An arginine stands on a helix of the target, a bacterial DUF1330 domain-containing protein, with a proline and glutamates close by and proline-bearing loops completing the site. Facing it is a helical minibinder of 65 residues. Nothing here comes from the bench: the structures and all effects on binding are a model's predictions.

Target sequence: MAHIDPEREAWEAFKSLPRDQPIHMLNLIRLKPKAEYPEGHPDHGKDLTGLDAYRAYGRTTAPIFKRLGGRQVWAGKPQVMVTGPQSEAWDLAFIAEYPNADAFIAMVRDPEYRELVQHRTAGVADSRLLRLSPLEPGEGFGE

Starting binder: SLTEELIAKADQIVAGSDDKAPHLILRKFKERMRDPSLTPEQKRATFRNFVLMVRQSRRLEELYQ

In silico complex, binder last:
């Protein structure tokens, strides 16, 4: 089962958490081998990879992301799932920081974002998006 | 013409929407339909993609409420 957009219950839970605190959004992305744009989209039939589509998504939404105070604070190149289902293989891993949850909400509600998200849909086979509260490294996990 | 017919249909699909995203999608659709190199088949495909984008935009609007 592929996870592309949030479930309603998860979105309600996201909104019910504090909205005035910095958040980290942990992304794990699995890409399609080939981008799947609908017939009629300008990029349909261009022999693009899923990575090409995801990069187009990132490039075109970057102005919205930056205007709302977003920044990428961590990135890693996935290599192997040491523990986990053998079917889980990730292509991209990164953490985006937003100054608060309202900034993330404003991004996904942005009218231009709504048009540009078709690039993400075209490139992403599966994903995880986990909201985290930032912590100082080295703090105990029982806090 | 086919262009005029499809634009009229697109206008009706978006008419009355309070949301900005369908109107932006409509504007981009109209710009794309001005391309004189599009065949009738490509124009119809472009319209079908427009409908999909508006549907998705409305679904996401409700989801992200």
């Amino acid at each position: 089962m592929a996870h592309i957009d949030p479930e309603r219950e998860a979105w309600e839970a996201f909104k019910s958490l504090p909205r005035d605190q910095p958040i980290h959004m942990l992304n794990l992305i699995r890409l399609k081998p080939k981008a799947e744009y609908p017939e009629g989209h300008p990029d349909h039939g261009k022999d693009l990879t899923g990575l090409d589509a995801y990069r187009a998504y990132g490039r075109t939404t970057a102005p919205i992301f930056k205007r709302l105070g977003g920044r990428q604070v961590w990135a890693g190149k996935p290599q192997v799932m040491v523990t986990g289902p053998q079917s889980e293989a990730w292509d991209l891993a990164f953490i985006a920081e937003y100054p608060n949850a309202d900034a993330f909400i404003a991004m996904v509600r942005d009218p231009e974002y709504r048009e540009l998200v078709q690039h993400r849909t075209a490139g992403v086979a599966d994903s995880r998006l986990l909201r985290l509260s930032p912590l100082e490294p080295g703090e105990g996990f029982g806090e | 013409s086919l262009t005029e017919e499809l634009i009229a249909k697109a206008d009706q699909i978006v008419a009355g929407s309070d949301d900005k995203a369908p109107h932006l999608i409509l504007r981009k659709f109209k710009e794309r339909m001005r391309d004189p190199s599009l065949t009738p088949e490509q124009k119809r495909a472009t319209f079908r993609n427009f409908v999909l984008m508006v549907r998705q935009s409305r679904r996401l609007e409700e989801l992200y409420q």

Substitutions are always in the binder. Each variant is built on and compared with the parent sequence, meaning the best design so far.

## Variant 1: M53H

Met53, on the binder's third helix, rests against the target's Glu115 and Gln118. Is complex formation favoured or disfavoured by M53H?

Prediction: Favoured. Histidine keeps that packing and adds hydrogen bonds to Gln118 and the Glu115 backbone, although the binder's Arg59 loses its salt bridge to target Asp5. A ring that both packs and hydrogen-bonds seems to suit this polar patch. M53H is carried forward.

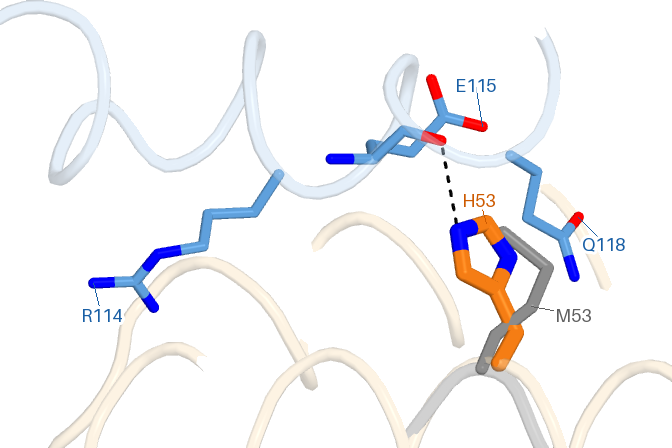
M53H beside Arg114, Glu115 and Gln118, with the old side chain gray, the new one orange and target residues blue. Only one of the repeated predictions is pictured each time, with dashes for its possible hydrogen bonds; a bond that most other predictions lack is treated as absent in the text.

## Variant 2: L52F

Next door, the binder's Leu52 touches Pro38 in a target loop. How does L52F affect binding?

Prediction: Very unfavourably. Phenylalanine leaves the proline and only grazes the target's Gln118, while binder Glu61 loses its salt bridge to target Arg114. The rigid ring may fit poorly where leucine sat.

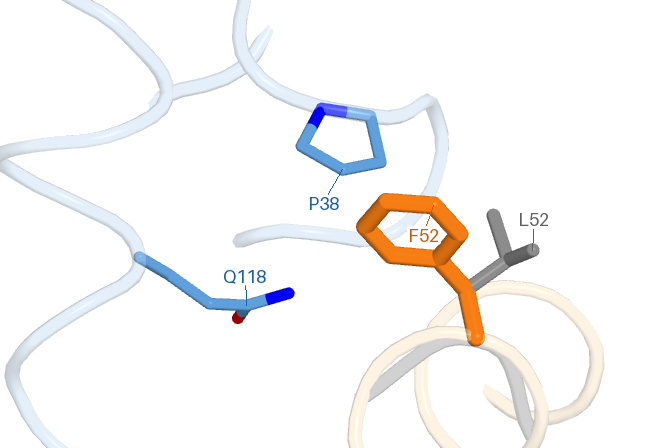
L52F with the target's Pro38 and Gln118.

## Variant 3: E61L

Glu61, further along the third helix, lies against the target's Arg114 and forms a salt bridge with it. What happens to binding with E61L?

Prediction: Binding probably improves. Leucine gives up the charge pair but still packs on the arginine, which now hydrogen-bonds to the side chain and backbone of binder Ser57. Removing the glutamate may free Arg114 to settle there. E61L joins the parent sequence.

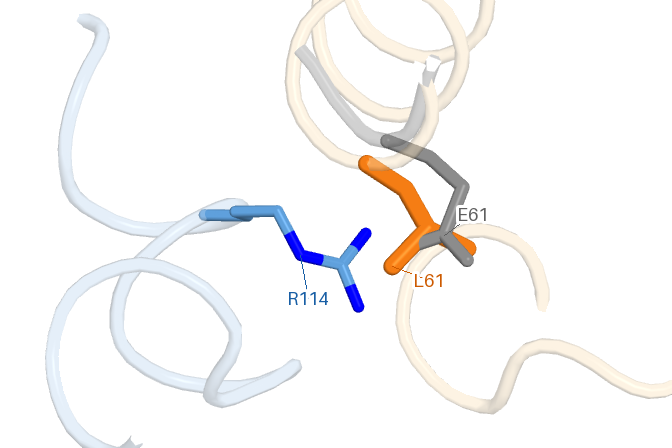
E61L with the target's Arg114.

## Variant 4: H53K+L60H

The binder's His53 hydrogen-bonds to target Glu115 and Gln118, and its Leu60 packs on Arg114. Is H53K+L60H expected to bind more tightly than the parent sequence?

Prediction: No, far less tightly. Lys53 trades histidine's hydrogen bonds for a salt bridge to Glu115. His60 touches Tyr113 and Arg114 and bonds to the Val108 backbone, while binder Gln56 switches from target Thr121 to Gln118. The new polar contacts apparently cannot replace the old arrangement, but either substitution could be responsible.

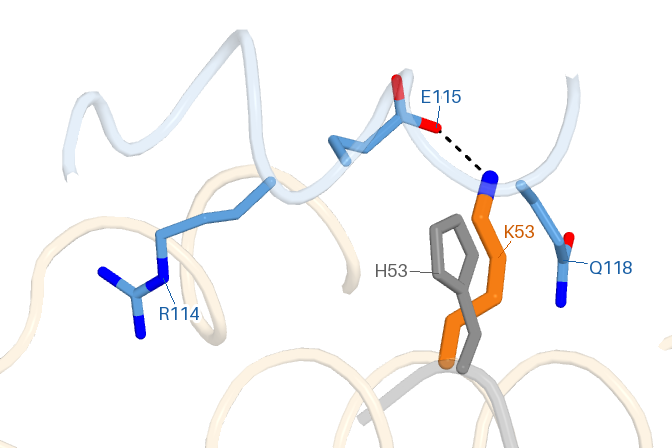
H53K with the target's Arg114, Glu115 and Gln118.

## Variant 5: I25F+S57L

Ile25, on the binder's second helix, packs on target Glu115, while Ser57 hydrogen-bonds to Arg114. Does I25F+S57L favour or disfavour the complex?

Prediction: Strongly disfavours it. Phe25 still touches Glu115. Leu57 keeps only the backbone bond and presses on Arg114 and Glu115, while binder Ala21 and Gln56 lose touch with Arg114 and Thr121, respectively. Enlarging both side chains plausibly crowds the target helix, though their effects cannot be separated.

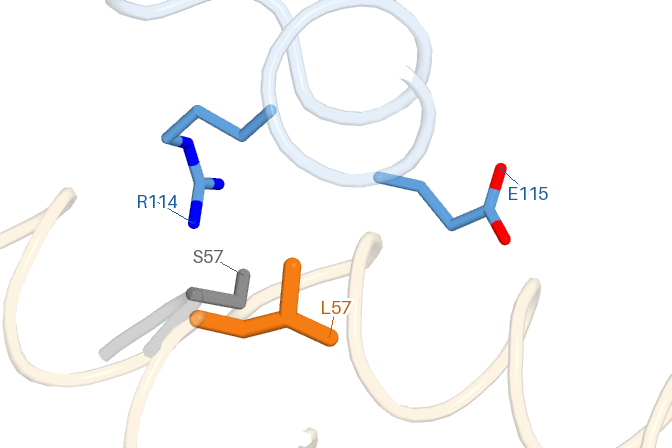
S57L with the target's Arg114 and Glu115.

## Variant 6: D19E+Q65M

Asp19, in a binder loop, forms a salt bridge with target Arg114. The terminal Gln65 bonds through its backbone to the target's Lys15 and Arg109. What is the effect of D19E+Q65M?

Prediction: Binding suffers badly. Met65 keeps those backbone bonds and adds packing on Arg109, but Glu19 finds no lasting partner, and binder Ala21 slips off Arg114. The lost salt bridge is the likelier cause, suggesting that reach matters as well as charge, but D19E is not tested alone.

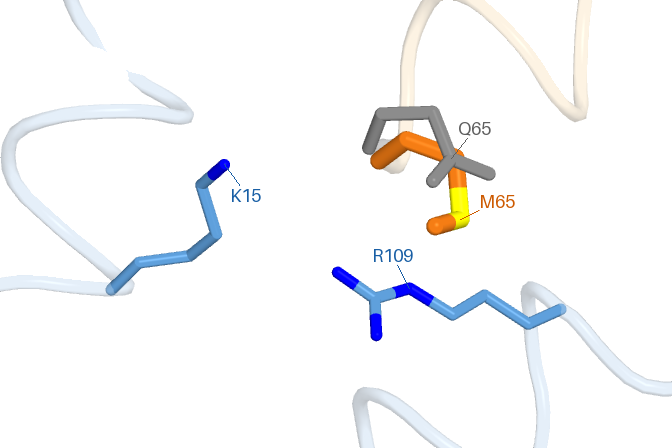
Q65M with the target's Lys15 and Arg109.

## Variant 7: S57Y

The binder's Ser57 holds target Arg114 through both its hydroxyl and its backbone. What becomes of binding with S57Y?

Prediction: It probably deteriorates sharply. The model cannot place the binder with confidence, so there are no reliable contacts to read. Tyrosine retains a hydroxyl, but its ring is presumably too large for this spot.

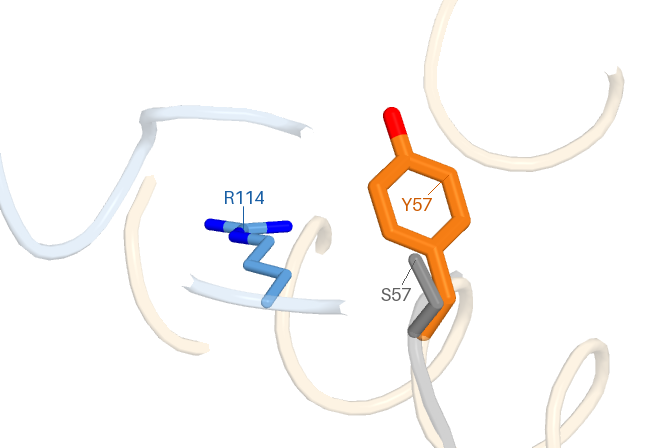
S57Y with the target's Arg114.

## Variant 8: E62D

Near the end of the third helix, Glu62 only brushes the target's Arg8 in the parent sequence. Does E62D tighten predicted binding?

Prediction: No, it stays about the same. Aspartate forms a salt bridge with Arg8, but an exposed charge pair may gain little over each partner's contact with water. Glu62 stays.

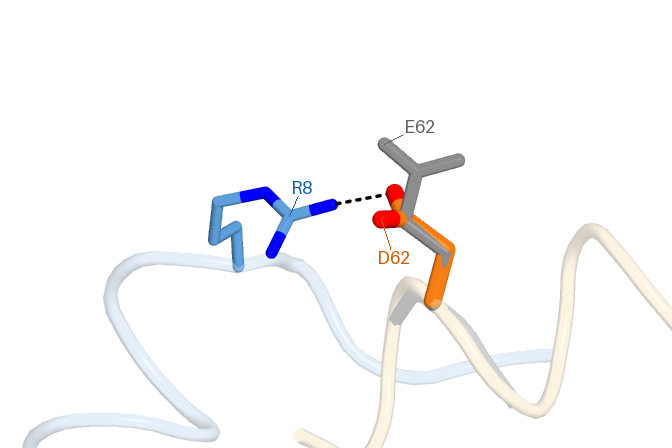
E62D with the target's Arg8.

## Variant 9: Q65L

The binder's Gln65 meets target Lys15 and Arg109 through its backbone. Is complex formation favoured or disfavoured by Q65L?

Prediction: Neither; it is essentially unaffected. Leucine keeps the Lys15 bond and loses the Arg109 one, while the backbone of binder Glu62 and Leu63 picks up target Arg8. The tail seems able to exchange one backbone contact for another. Gln65 is retained.

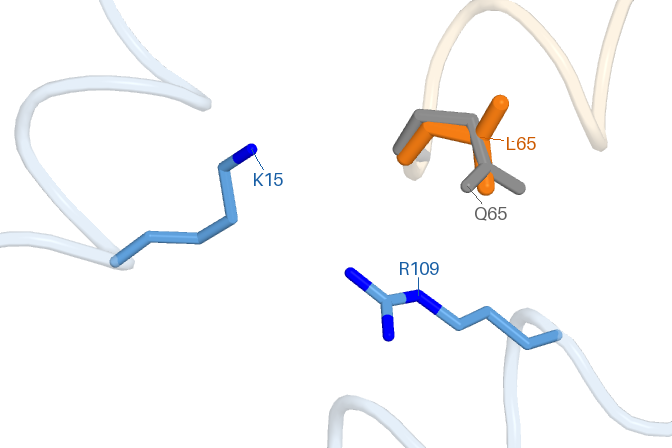
Q65L with the target's Lys15 and Arg109.

## Variant 10: L24I+S57A

Leu24, on the second helix, covers the target's Pro111 and Glu112, while Ser57 hydrogen-bonds to Arg114. How does binding respond to L24I+S57A?

Prediction: Favourably; it improves. Ile24 extends the packing to Glu115, and Ala57 keeps the backbone bond to Arg114. Binder Leu60 gains target Val117, and the backbone of Glu62 and Leu63 bonds to Arg8, though Ala21 leaves Arg114. The helices may be seating more snugly. Neither substitution can be credited alone, but the serine hydroxyl appears dispensable. Both are carried forward.

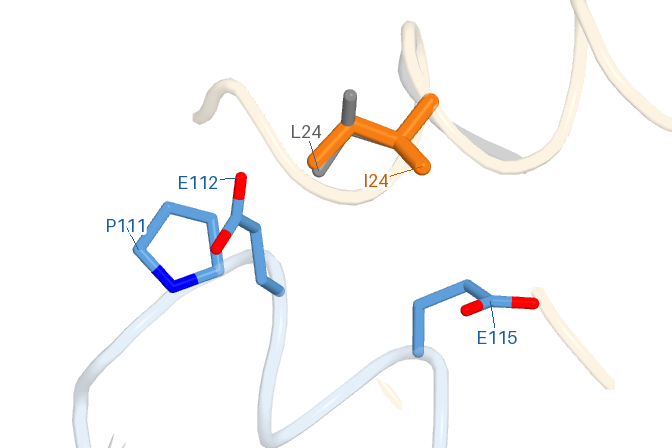
L24I with the target's Pro111, Glu112 and Glu115.

## Variant 11: L61A

The binder's Leu61 lies against target Arg114. What happens to binding when it carries L61A?

Prediction: Binding probably stays level. Alanine scarcely reaches the arginine, and binder Leu52 makes contact with target Pro38. This suggests that E61L helped more by removing glutamate than by supplying leucine. The parent sequence keeps Leu61.

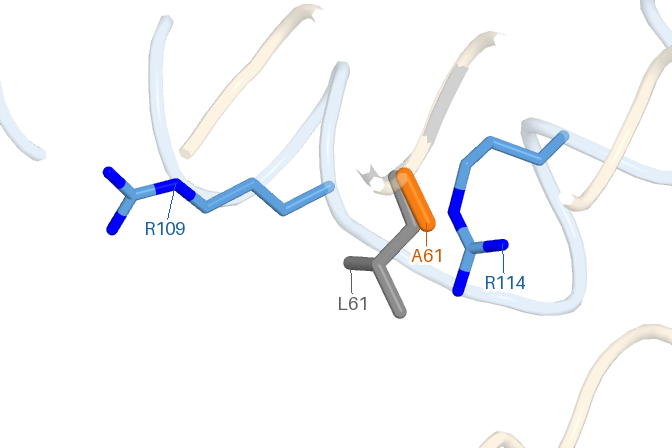
L61A with the target's Arg109 and Arg114.

## Variant 12: A21L+A45L

Ala21, on the second helix, sits against target Pro111, and Ala45, on the third, against Glu39. Is A21L+A45L predicted to bind more tightly than the parent sequence?

Prediction: No, much less tightly. No dependable arrangement of the complex emerges. An alanine that already touches the target may leave little room for leucine, though the clash could be at either position or both.

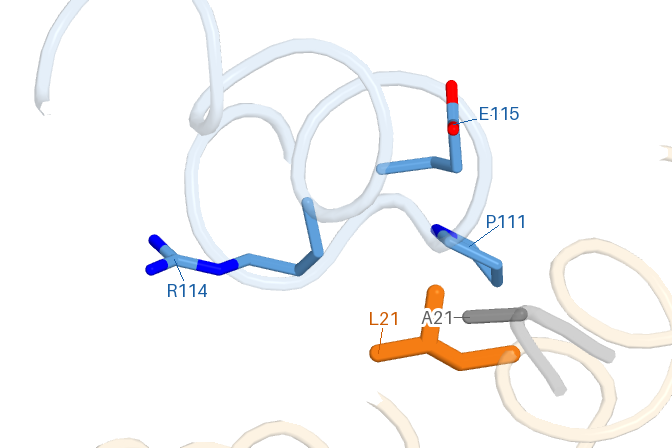
A21L with the target's Pro111, Arg114 and Glu115.

## Variant 13: N49L

Asn49, on the third helix, packs on the target's Gly40 and His41 and hydrogen-bonds to Gln118. Does N49L favour or disfavour complex formation?

Prediction: Disfavours it. Leucine keeps the loop contacts and adds Pro38, but cannot bond to Gln118. Binder His53 also loses its hydrogen bonds and its packing on Glu115. Asn49 and His53 therefore seem to work as a polar network that extra nonpolar contact does not replace.

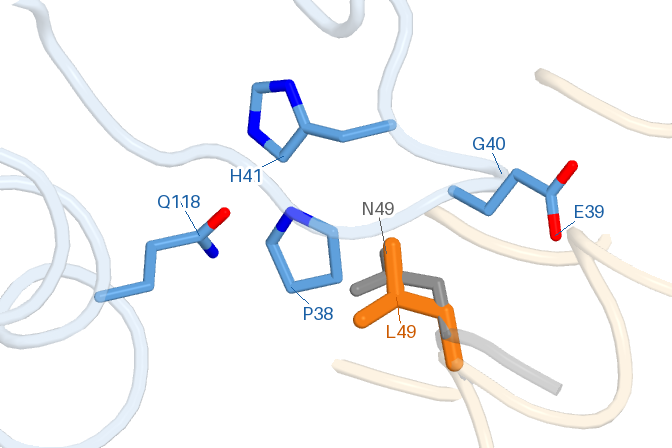
N49L with the target's Pro38, Glu39, Gly40, His41 and Gln118.

## Variant 14: Q56S+L63Y

The binder's Gln56 hydrogen-bonds to target Thr121, while its Leu63 packs on Pro6 and bonds through its backbone to Arg8. What effect does Q56S+L63Y have?

Prediction: An unfavourable one; binding suffers. Ser56, probably too short, holds no steady contact. Tyr63 packs on Asp5 and Pro6 but loses the Arg8 bond, and the backbone of binder Gln65 shifts from target Arg109 to Trp11. Either the missing Thr121 bond or the rearranged tail could explain the decline.

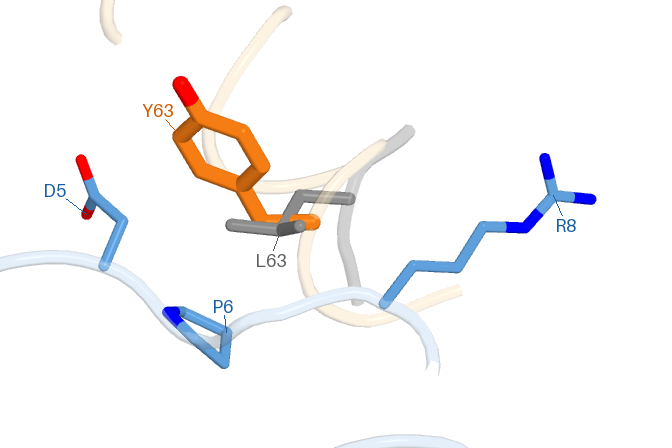
L63Y with the target's Asp5, Pro6 and Arg8.

## Variant 15: I24E

The binder's Ile24 spans target Pro111, Glu112 and Glu115. What happens to binding with I24E?

Prediction: It probably deteriorates. The packing disappears, and the new carboxylate sits near that of Glu115. Lost nonpolar contact and repulsion between like charges are both likely costs.

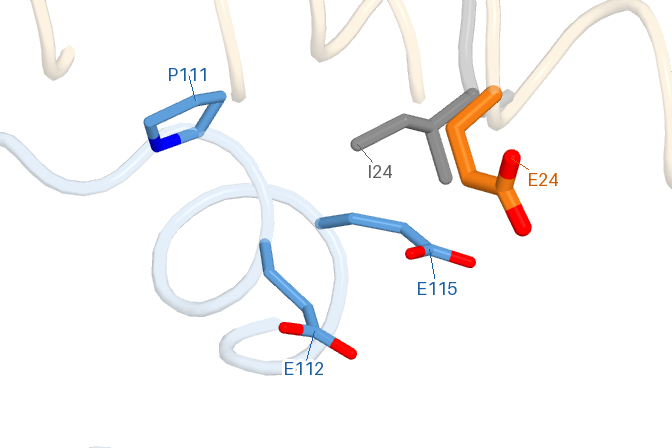
I24E with the target's Pro111, Glu112 and Glu115.

## Variant 16: A21I

The methyl group of binder Ala21 rests on target Pro111. Should the A21I variant bind more tightly than the parent sequence?

Prediction: No, far less tightly. The binder has no trustworthy placement on the target. With Ala45 untouched this time, enlarging position 21 is enough to upset the modelled complex, probably because the proline approaches too closely for a branched side chain.

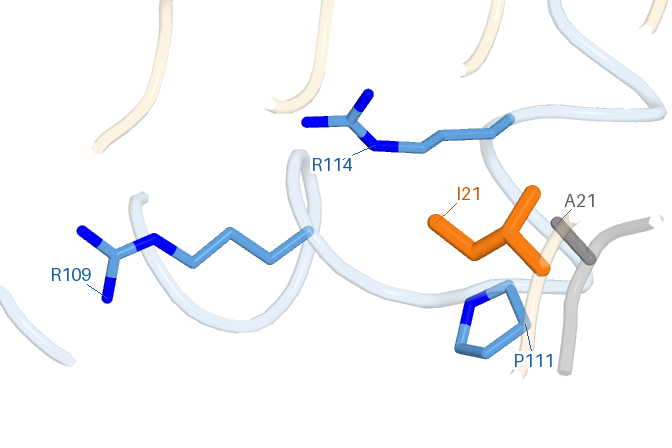
A21I with the target's Arg109, Pro111 and Arg114.

## What this target wants

The best design is variant 10, which carries L24I+M53H+S57A+E61L. Its interface is modelled with confidence, and it is predicted to bind far better than the starting binder.

Final binder: SLTEELIAKADQIVAGSDDKAPHIILRKFKERMRDPSLTPEQKRATFRNFVLHVRQARRLLELYQ

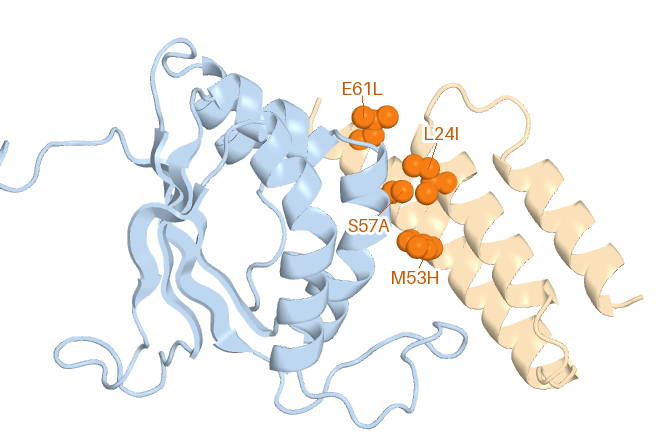
The final complex, with the target pale blue, the binder pale orange and side chains that differ from the start as orange spheres.

The predictions favour a close fit along the target helix from Pro111 to Thr121. That means small binder residues at 21 and 57, with alanine serving at both, and a nonpolar side chain such as isoleucine at 24. Around the target's Arg114, they favour leucine or alanine over glutamate at binder position 61. Asp19 and Leu60 are worth keeping, though the evidence comes only from paired substitutions.

Near the target's Gln118, the preference is for hydrogen bonding, supplied by the binder's Asn49 and His53, with Gln56 reaching to Thr121. Salt bridges from binder Lys28 to Glu115 and Arg48 to Glu39, and the packing of binder Tyr64 on Pro6, Trp11 and Val108, also feature in the modelled interface but are untested. Positions 62 and 65 look more forgiving.

The predictions argue against bulk at binder positions 21 and 57, phenylalanine at 52, negative charge at 24 and leucine in place of Asn49. On this charged surface, an added salt bridge appears to count for less than a snug fit with its hydrogen-bond network intact.